The starting design is a 126-residue nanobody (VHH) directed at the ribosomal silencing factor RsfS from Bacteroidota.

Target sequence: MTKKTVSTDTLLSAILHELSQIKARDIVLMDLRGIESAVCSYFVVCTGNSSTHVHSIAGQVEKQVSRTTGERPWHVEGADNAQWVLMDYADIVVHVFQEATRQFYDLESLWGDAKITRIEEEA

Starting nanobody: EVQLVESGGGLVQPGGSLRLSCAASGRTSSISNMAWFRQAPGQEREFVAGILLSLGLTLYADSVRGRFTNSRDNSKNTLYLQMNSLRAEDTAVYYCAASVGNDNTGGYLLQGYPYWGQGTLVTVSS

Backbone model:
């Protein structure tokens, strides 16, 4: 197993930073640690304005998080059509959706016992 | 190294408002994040709202989003929590927390804060 170079909190902070910088919308942190069946600690869920924006969000997150933390995703799925890109950082899974696709899958309801935190820019 | 003092708690009717303050002193230039937590009788302490100072991001528990607003006064090292549309379930002791350090070694987002205030009681009751 490749060893992590940074803590989960550091990786999470880096991901949230890059999502904000690239103007991802409706950024939500789902804490899954209280759910026995969960295979990871966190989902980070956000929305892009278009398939181009979703693709750019995923690419920018991967590039900049690697630059600042040394962490790369174990697996990236869905980047080709960019309706839903999944970036698996093992303990954190990032989900970048187009709006309609986000509403269809509705991860927040599917994992309804998760503790939800919403991320906004400081006023 | 860092001291935090909360104020502004009190008794308020449902639908009312309160503004909490958290004054930071000591080595305040090293503070990286500040947050509000609350604890009701018989419940675990829970995250309410926070600010990641270096990133300029504010975080809200879903249960308070739209009703509570974080803000700060950099000249006074003070974090504010404006609480509007208060409900009975908001009754709790509210705590201010802070972390210090460089983002490269890890941030404290929802847990693991090393510095805490004494708490201020908010009671929402008709």
């Amino acid at each position: 197993m490749t060893k992590k170079t940074v803590s989960t909190d550091t990786l999470l902070s880096a991901i949230l930073h890059e999502l904000s910088q690239i103007k991802a919308r409706d950024i939500v942190l789902m804490d899954l640690r209280g759910i026995e069946s969960a295979v990871c600690s966190y989902f980070v869920v956000c929305t892009g304005n278009s398939s181009t924006h979703v693709h750019s969000i995923a690419g920018q997150v991967e590039k900049q998080v690697s630059r600042t933390t040394g962490e790369r995703p174990w697996h990236v799925e869905g980047a080709d059509n960019a309706q839903w890109v999944l970036m698996d950082y093992a303990d954190i899974v990032v989900h970048v959706f187009q709006e309609a696709t986000r509403q269809f899958y509705d991860l927040e309801s599917l994992w309804g016992d998760a503790k939800i935190t919403r991320i906004e820019e400081e006023a | 190294e860092v001291q935090l003092v909360e104020s502004g708690g009190g008794l308020v009717q449902p639908g009312g408002s309160l503004r909490l303050s958290c004054a930071a002193s000591g080595r305040t230039s090293s503070i990286s994040n500040m947050a509000w937590f609350r604890q009701a009788p018989g419940q675990e302490r829970e995250f309410v709202a926070g600010i990641l100072l270096s990133l300029g991001l504010t975080l809200y528990a879903d249960s308070v989003r739209g009703r509570f607003t974080n803000s700060r006064d950099n000249s006074k090292n003070t974090l504010y929590l404006q609480m509007n549309s208060l409900r009975a379930e908001d009754t709790a002791v509210y705590y201010c927390a802070a972390s210090v350090g460089n983002d490269n070694t890890g941030g404290y987002l929802l847990q693991g804060y090393p510095y805490w205030g004494q708490g201020t009681l908010v009671t929402v009751s008709s």

All structures and binding changes described here come from computation, not from laboratory measurement. Residues are numbered sequentially along each chain, without an antibody numbering scheme.

The nanobody lies along the target's C-terminal strand, where binder G56, T58, Y60 and D62 form backbone hydrogen bonds with target E122, E120, R118 and I116, respectively. Framework residues add salt bridges: binder D62 to target R118, binder R65 to target E120, and binder R72 to target E122. The CDR2 leucines L55, L57 and L59 rest on that strand and a neighboring helix. From CDR3, L109 and L110 touch target L12 and L29, and Q111 hydrogen-bonds to target R33.

Each variant is compared with the parent sequence, meaning the best design up to that point.

## Variant 1: I51L, L59W, D103E, G106K

In CDR2, L59 lies against target T117 and I119, and I51 grazes target E122. In CDR3, D103 and G106 only brush target T10 and S7. When the four swaps are modeled, the complex is strongly destabilized.

No reliable binding arrangement emerges. Tryptophan may be too bulky for the space beside the strand, but the effect cannot be assigned to one swap.

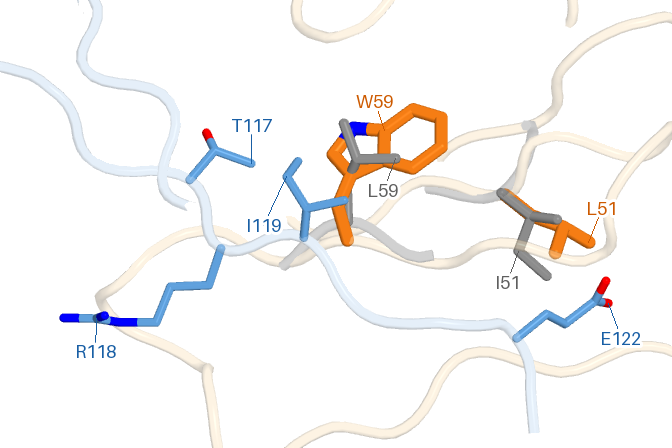
L59W and I51L overlaid on the parent's pose near target T117, I119 and E122, with old side chains gray, new ones orange and target residues blue. In every panel, a dashed line is a polar contact in that particular model; the description keeps to bonds found in a majority of the models.

## Variant 2: L109H

This swap replaces a CDR3 leucine that contacts L12 on the target helix. The computed call is binding much weaker than the parent's.

The variant cannot be placed with confidence. A polar imidazole ring is probably a poor substitute in a contact between two leucines.

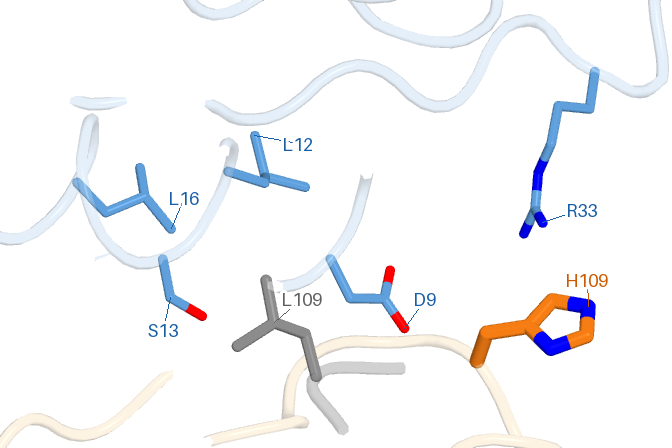
L109H overlaid on the parent's pose, with target D9, L12, S13, L16 and R33.

## Variant 3: L57A

Binder L57 sits between the target's helix (L16, S20) and strand (I119, E121). Once alanine is introduced, the predicted interaction weakens sharply.

The model finds no convincing pose. A methyl group likely leaves empty the space that leucine fills between the two elements.

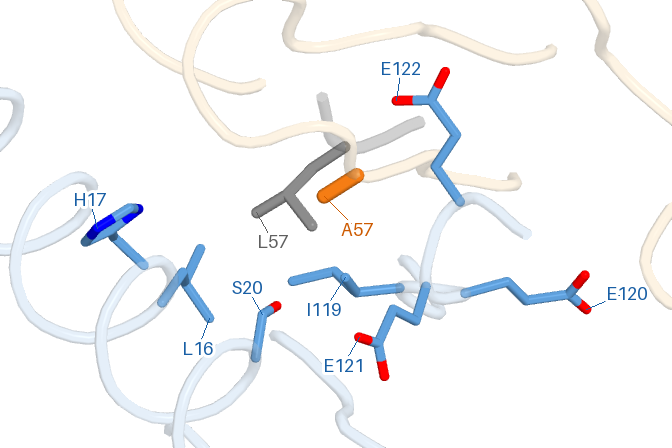
L57A beside target L16, S20, I119 and E121.

## Variant 4: G56F

G56 in CDR2 makes a backbone hydrogen bond with target E122. Against the parent sequence, G56F is predicted to bind far more weakly.

Its placement becomes uncertain. The aromatic ring may be hard to accommodate at this exposed, acidic end of the strand, though the contacts do not establish a cause.

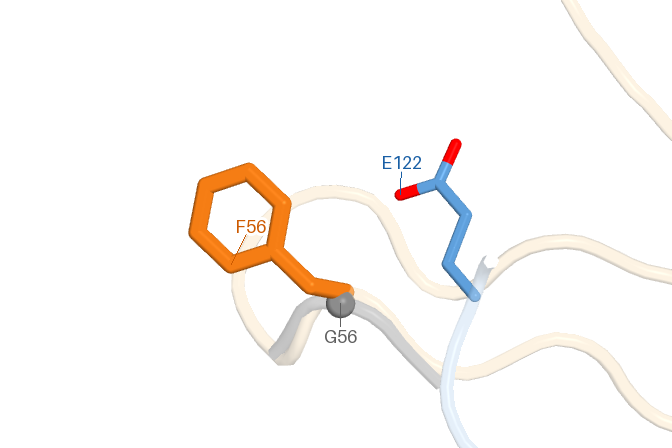
G56F overlaid on the parent's pose next to target E122.

## Variant 5: G56N, T105Y, G106Q, Y108K

G56 pairs with the backbone of target E122. The three CDR3 residues make only glancing contacts: T105 with target S7 and T10, G106 with target S7, and Y108 with target D9. Our model estimates that these swaps greatly diminish binding.

No dependable pose remains. Either loop could be responsible, so this says little about asparagine at position 56 by itself.

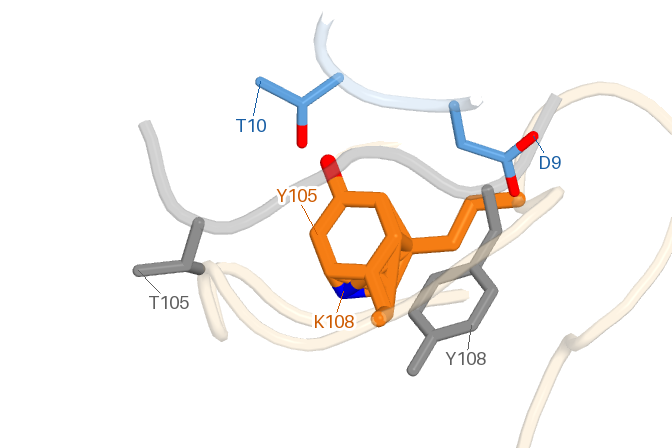
T105Y and Y108K overlaid on the parent's pose near target D9 and T10.

## Variant 6: G56R

Here arginine replaces the glycine bonded to the backbone of target E122. When G56R is modeled, the stability of the complex is essentially unaffected.

R56 keeps the backbone bond, while binder R65 loses its salt bridge to target E120. Glycine is therefore not required, and size alone cannot explain the phenylalanine result. A flexible, positive side chain may suit these acidic surroundings better than a rigid ring. The parent is retained.

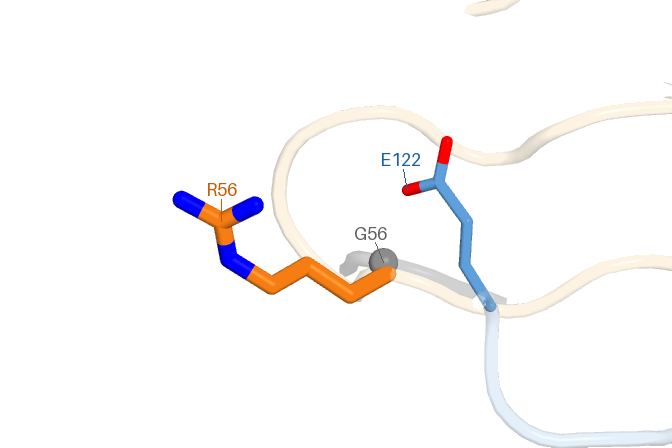
G56R next to target E122.

## Variant 7: L55V

L55 in CDR2 leans on H17 of the target helix. For L55V, the binding prediction is about level with the parent.

Valine still reaches target H17, suggesting that a shorter aliphatic side chain is enough for this contact. The swap is not carried forward.

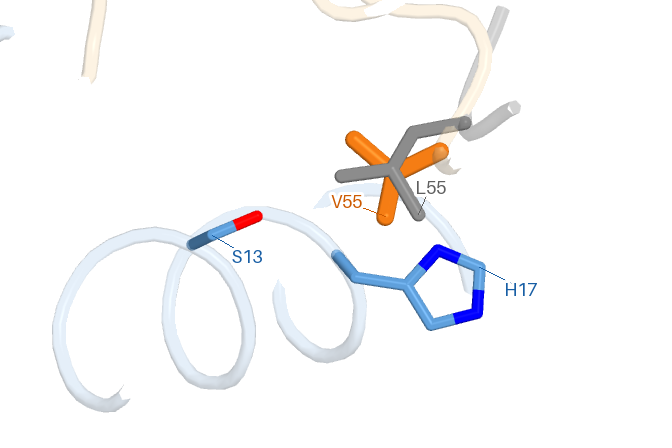
L55V with target S13 and H17.

## Variant 8: D103T, T105V, G106R, L110F

All four swaps are in CDR3. D103, T105 and G106 skim the target around S7 and T10, while L110 contacts target L29. Once they are introduced, the modeled interaction becomes much weaker.

The nanobody shifts. T103 and F110 have no consistent partner, V105 and R106 just reach target D9, and the salt bridge from binder R65 to target E120 disappears. The loop seems to give up a hydrophobic contact and gain little, although no single swap is isolated.

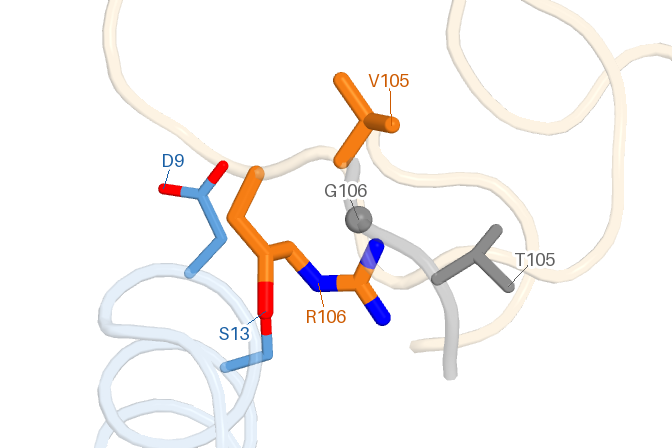
T105V and G106R near target D9 and S13, with the parent overlaid on the new pose.

## Variant 9: G56D, L59V, Y108G, L110V

Binder G56 bonds to target E122, L59 covers target T117 and I119, Y108 grazes target D9, and L110 meets target L29. Compared with the parent, this variant is computed to bind far less well.

It has no well-defined pose. Two hydrophobic side chains are shortened, an aspartate arrives beside a glutamate, and a glycine may loosen CDR3. Any of these could contribute.

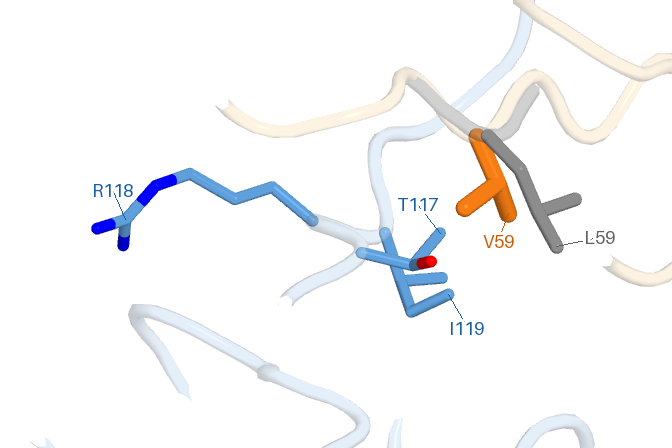
L59V overlaid on the parent's pose beside target T117, R118 and I119.

## Variant 10: G107R

G107 in CDR3 lies just within reach of target D9. Our model estimates that G107R leaves binding about the same.

The arginine is equally marginal and forms no salt bridge with that aspartate. An opposite charge nearby apparently adds little without suitable geometry, and the parent stays.

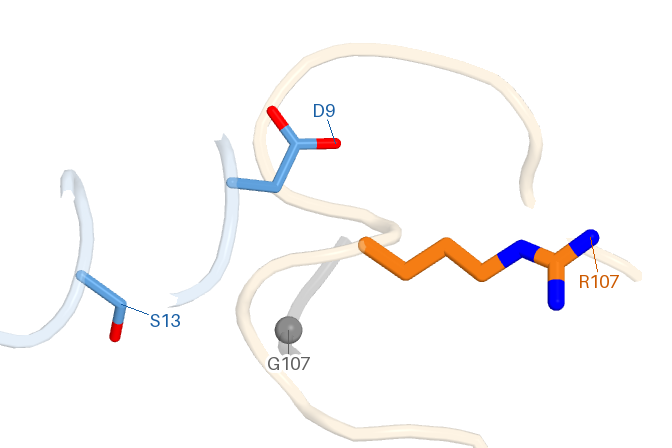
G107R near target D9 and S13.

## Variant 11: L57R

This swap puts a long, charged side chain where leucine contacts target L16, S20, I119 and E121. When it is modeled, the complex is severely destabilized.

No trustworthy pose is found, even with target E121 nearby as a possible partner. Together with L57A, this suggests that the site needs both bulk and nonpolar character.

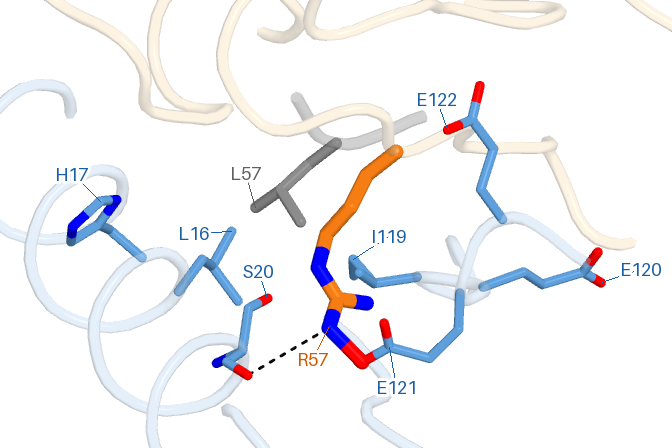
L57R among target L16, S20, I119 and E121.

## Variant 12: I51Y, N104S, G106F, L109N

Binder I51 and G106 lightly touch target E122 and S7, N104 has no stable contact, and L109 rests on target L12. The computed verdict is weaker binding than the parent's.

The nanobody adopts a different pose, with CDR3 along the target strand. S104 makes backbone bonds to target I116 and R118. F106 makes them to target R118 and E120 and lies on target T117 and I119. N109 hydrogen-bonds to target E120, while Y51 has no lasting contact. The strand edge evidently can attract another loop, but these new bonds seem not to make up for the original arrangement.

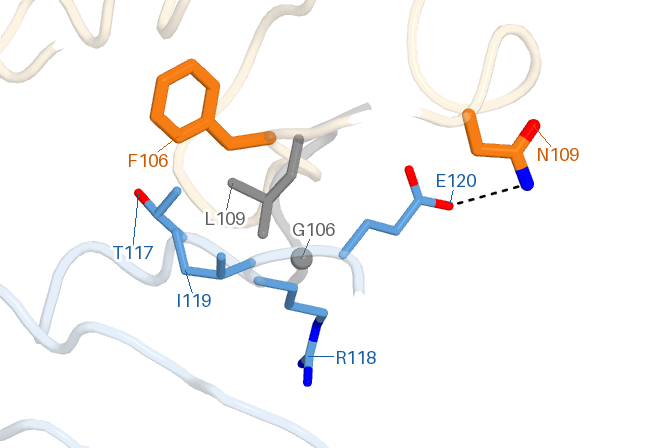
L109N and G106F along target T117 to E120, with the parent overlaid on the new pose.

## Variant 13: L55R, T58R, L59V, T105N

Binder L55 contacts target H17, and L59 contacts target T117 and I119. T58 bonds to the backbone of target E120 and touches both it and E122, while T105 brushes target S7 and T10. Once these swaps are made, the predicted interaction weakens drastically.

The binder's position is unresolved. Three swaps fall in the strand-pairing part of CDR2, a plausible source of disruption, but their effects cannot be separated.

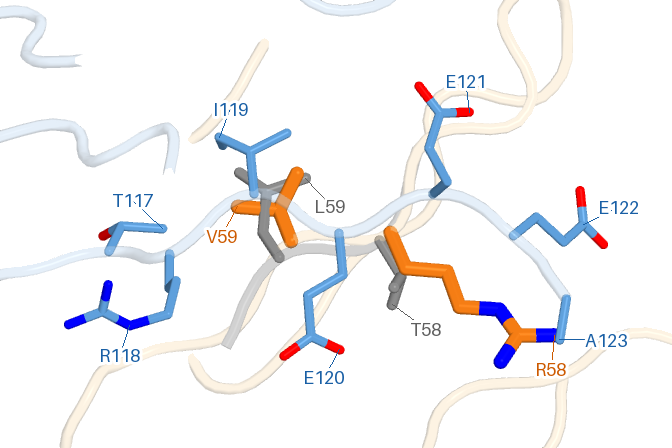
T58R and L59V beside target residues T117 to A123.

## Variant 14: Y108I

Y108 in CDR3 makes only slight contact with target D9. Relative to the parent, Y108I is predicted to bind more strongly.

Isoleucine settles against target L12 and S13, and binder L55 also gains contact with target S13. A compact, branched hydrophobic side chain probably fits the helix surface better than tyrosine. This variant becomes the parent sequence.

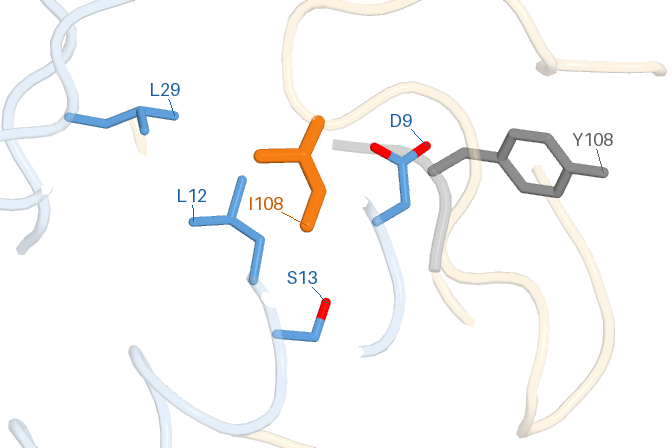
Y108I with target D9, L12, S13 and L29, with the previous binder overlaid on the new pose.

## Variant 15: T58I, S99N, G107S, L110D

In the new parent, T58 touches target E120 and bonds to its backbone, and G107 grazes target D9. Neither S99 nor L110 holds a consistent contact. Our model estimates that the four swaps boost binding.

I58 keeps the backbone bond and rests on target E122. S107 hydrogen-bonds to target D9 through both backbone and side chain, and D110 forms a salt bridge with target R33. N99 remains without a partner, and I108 loses its contact with target L12. The new polar pairs are a likely source of the gain, though none is tested alone. All four swaps enter the parent sequence.

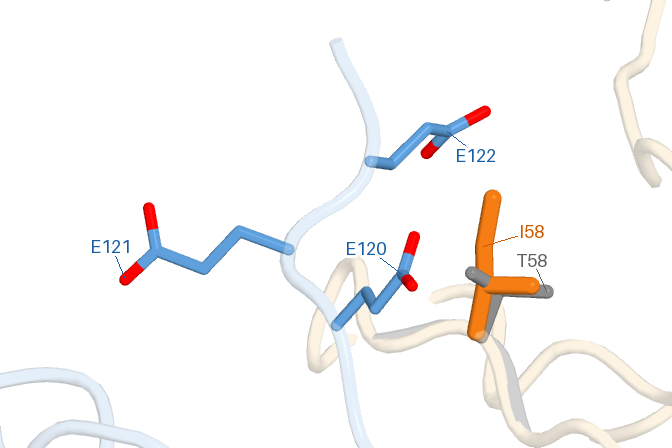
T58I beside target E120, E121 and E122.

## Variant 16: T105L

In this parent, binder T105 lies against target L12, S13 and L16, with backbone and side-chain hydrogen bonds to S13. When T105L is modeled, the complex is about as stable as before.

Leucine covers the same three residues but lacks the bonds to target S13, and binder S107 loses its backbone bond to target D9. Added hydrophobic surface may offset the lost polar contacts. The parent keeps threonine.

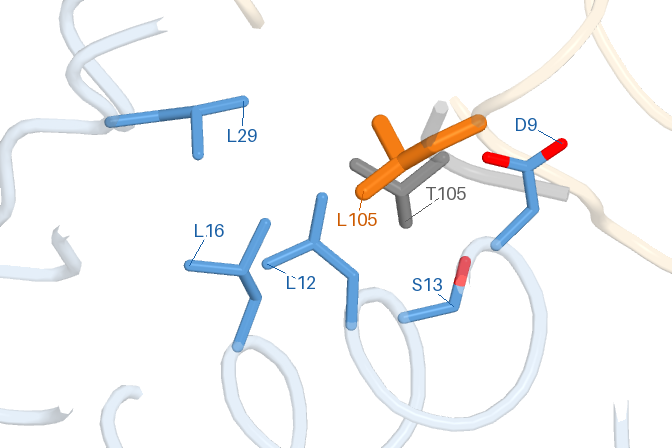
T105L with target D9, L12, S13, L16 and L29.

## The resulting design

The best design is variant 15, carrying T58I, S99N, G107S, Y108I and L110D. It is predicted to bind far better than the starting nanobody, with a confidently modeled interface.

Final sequence: EVQLVESGGGLVQPGGSLRLSCAASGRTSSISNMAWFRQAPGQEREFVAGILLSLGLILYADSVRGRFTNSRDNSKNTLYLQMNSLRAEDTAVYYCAANVGNDNTGSILDQGYPYWGQGTLVTVSS

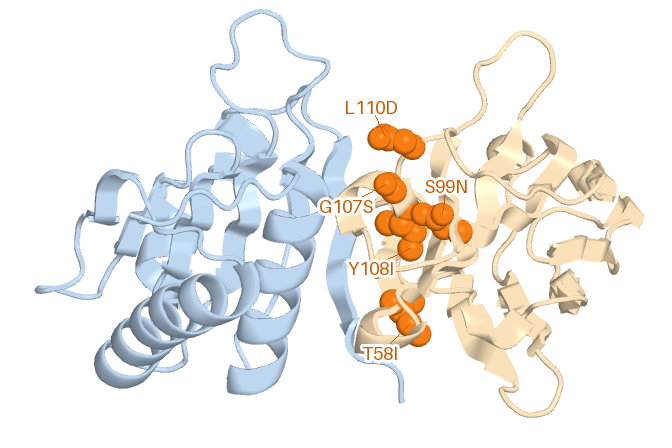
The final complex, with the target pale blue, the binder pale orange and side chains that differ from the start as orange spheres.

## What the target wants

The predictions favor a binder that pairs with the target strand from I116 to E122 through the backbones of positions 56, 58, 60 and 62. Salt bridges from binder D62 to target R118 and from binder R72 to target E122 flank this pairing. Leucine is favored at 57, between helix and strand, and is the safest choice at 59, where replacements are seen only in combinations. Position 55 accepts leucine or valine, and 56 accepts glycine or arginine.

In CDR3, the predictions favor isoleucine over tyrosine at 108, and threonine or leucine at 105 against the helix. Serine at 107 and aspartate at 110, introduced as part of a group, complement target D9 and R33. Leucine remains preferred at 109, where it ends up against target T117.

The swaps to avoid, by these predictions, are alanine or arginine at 57, phenylalanine at 56 and histidine at 109. An added charge is not enough merely because an opposite one lies nearby.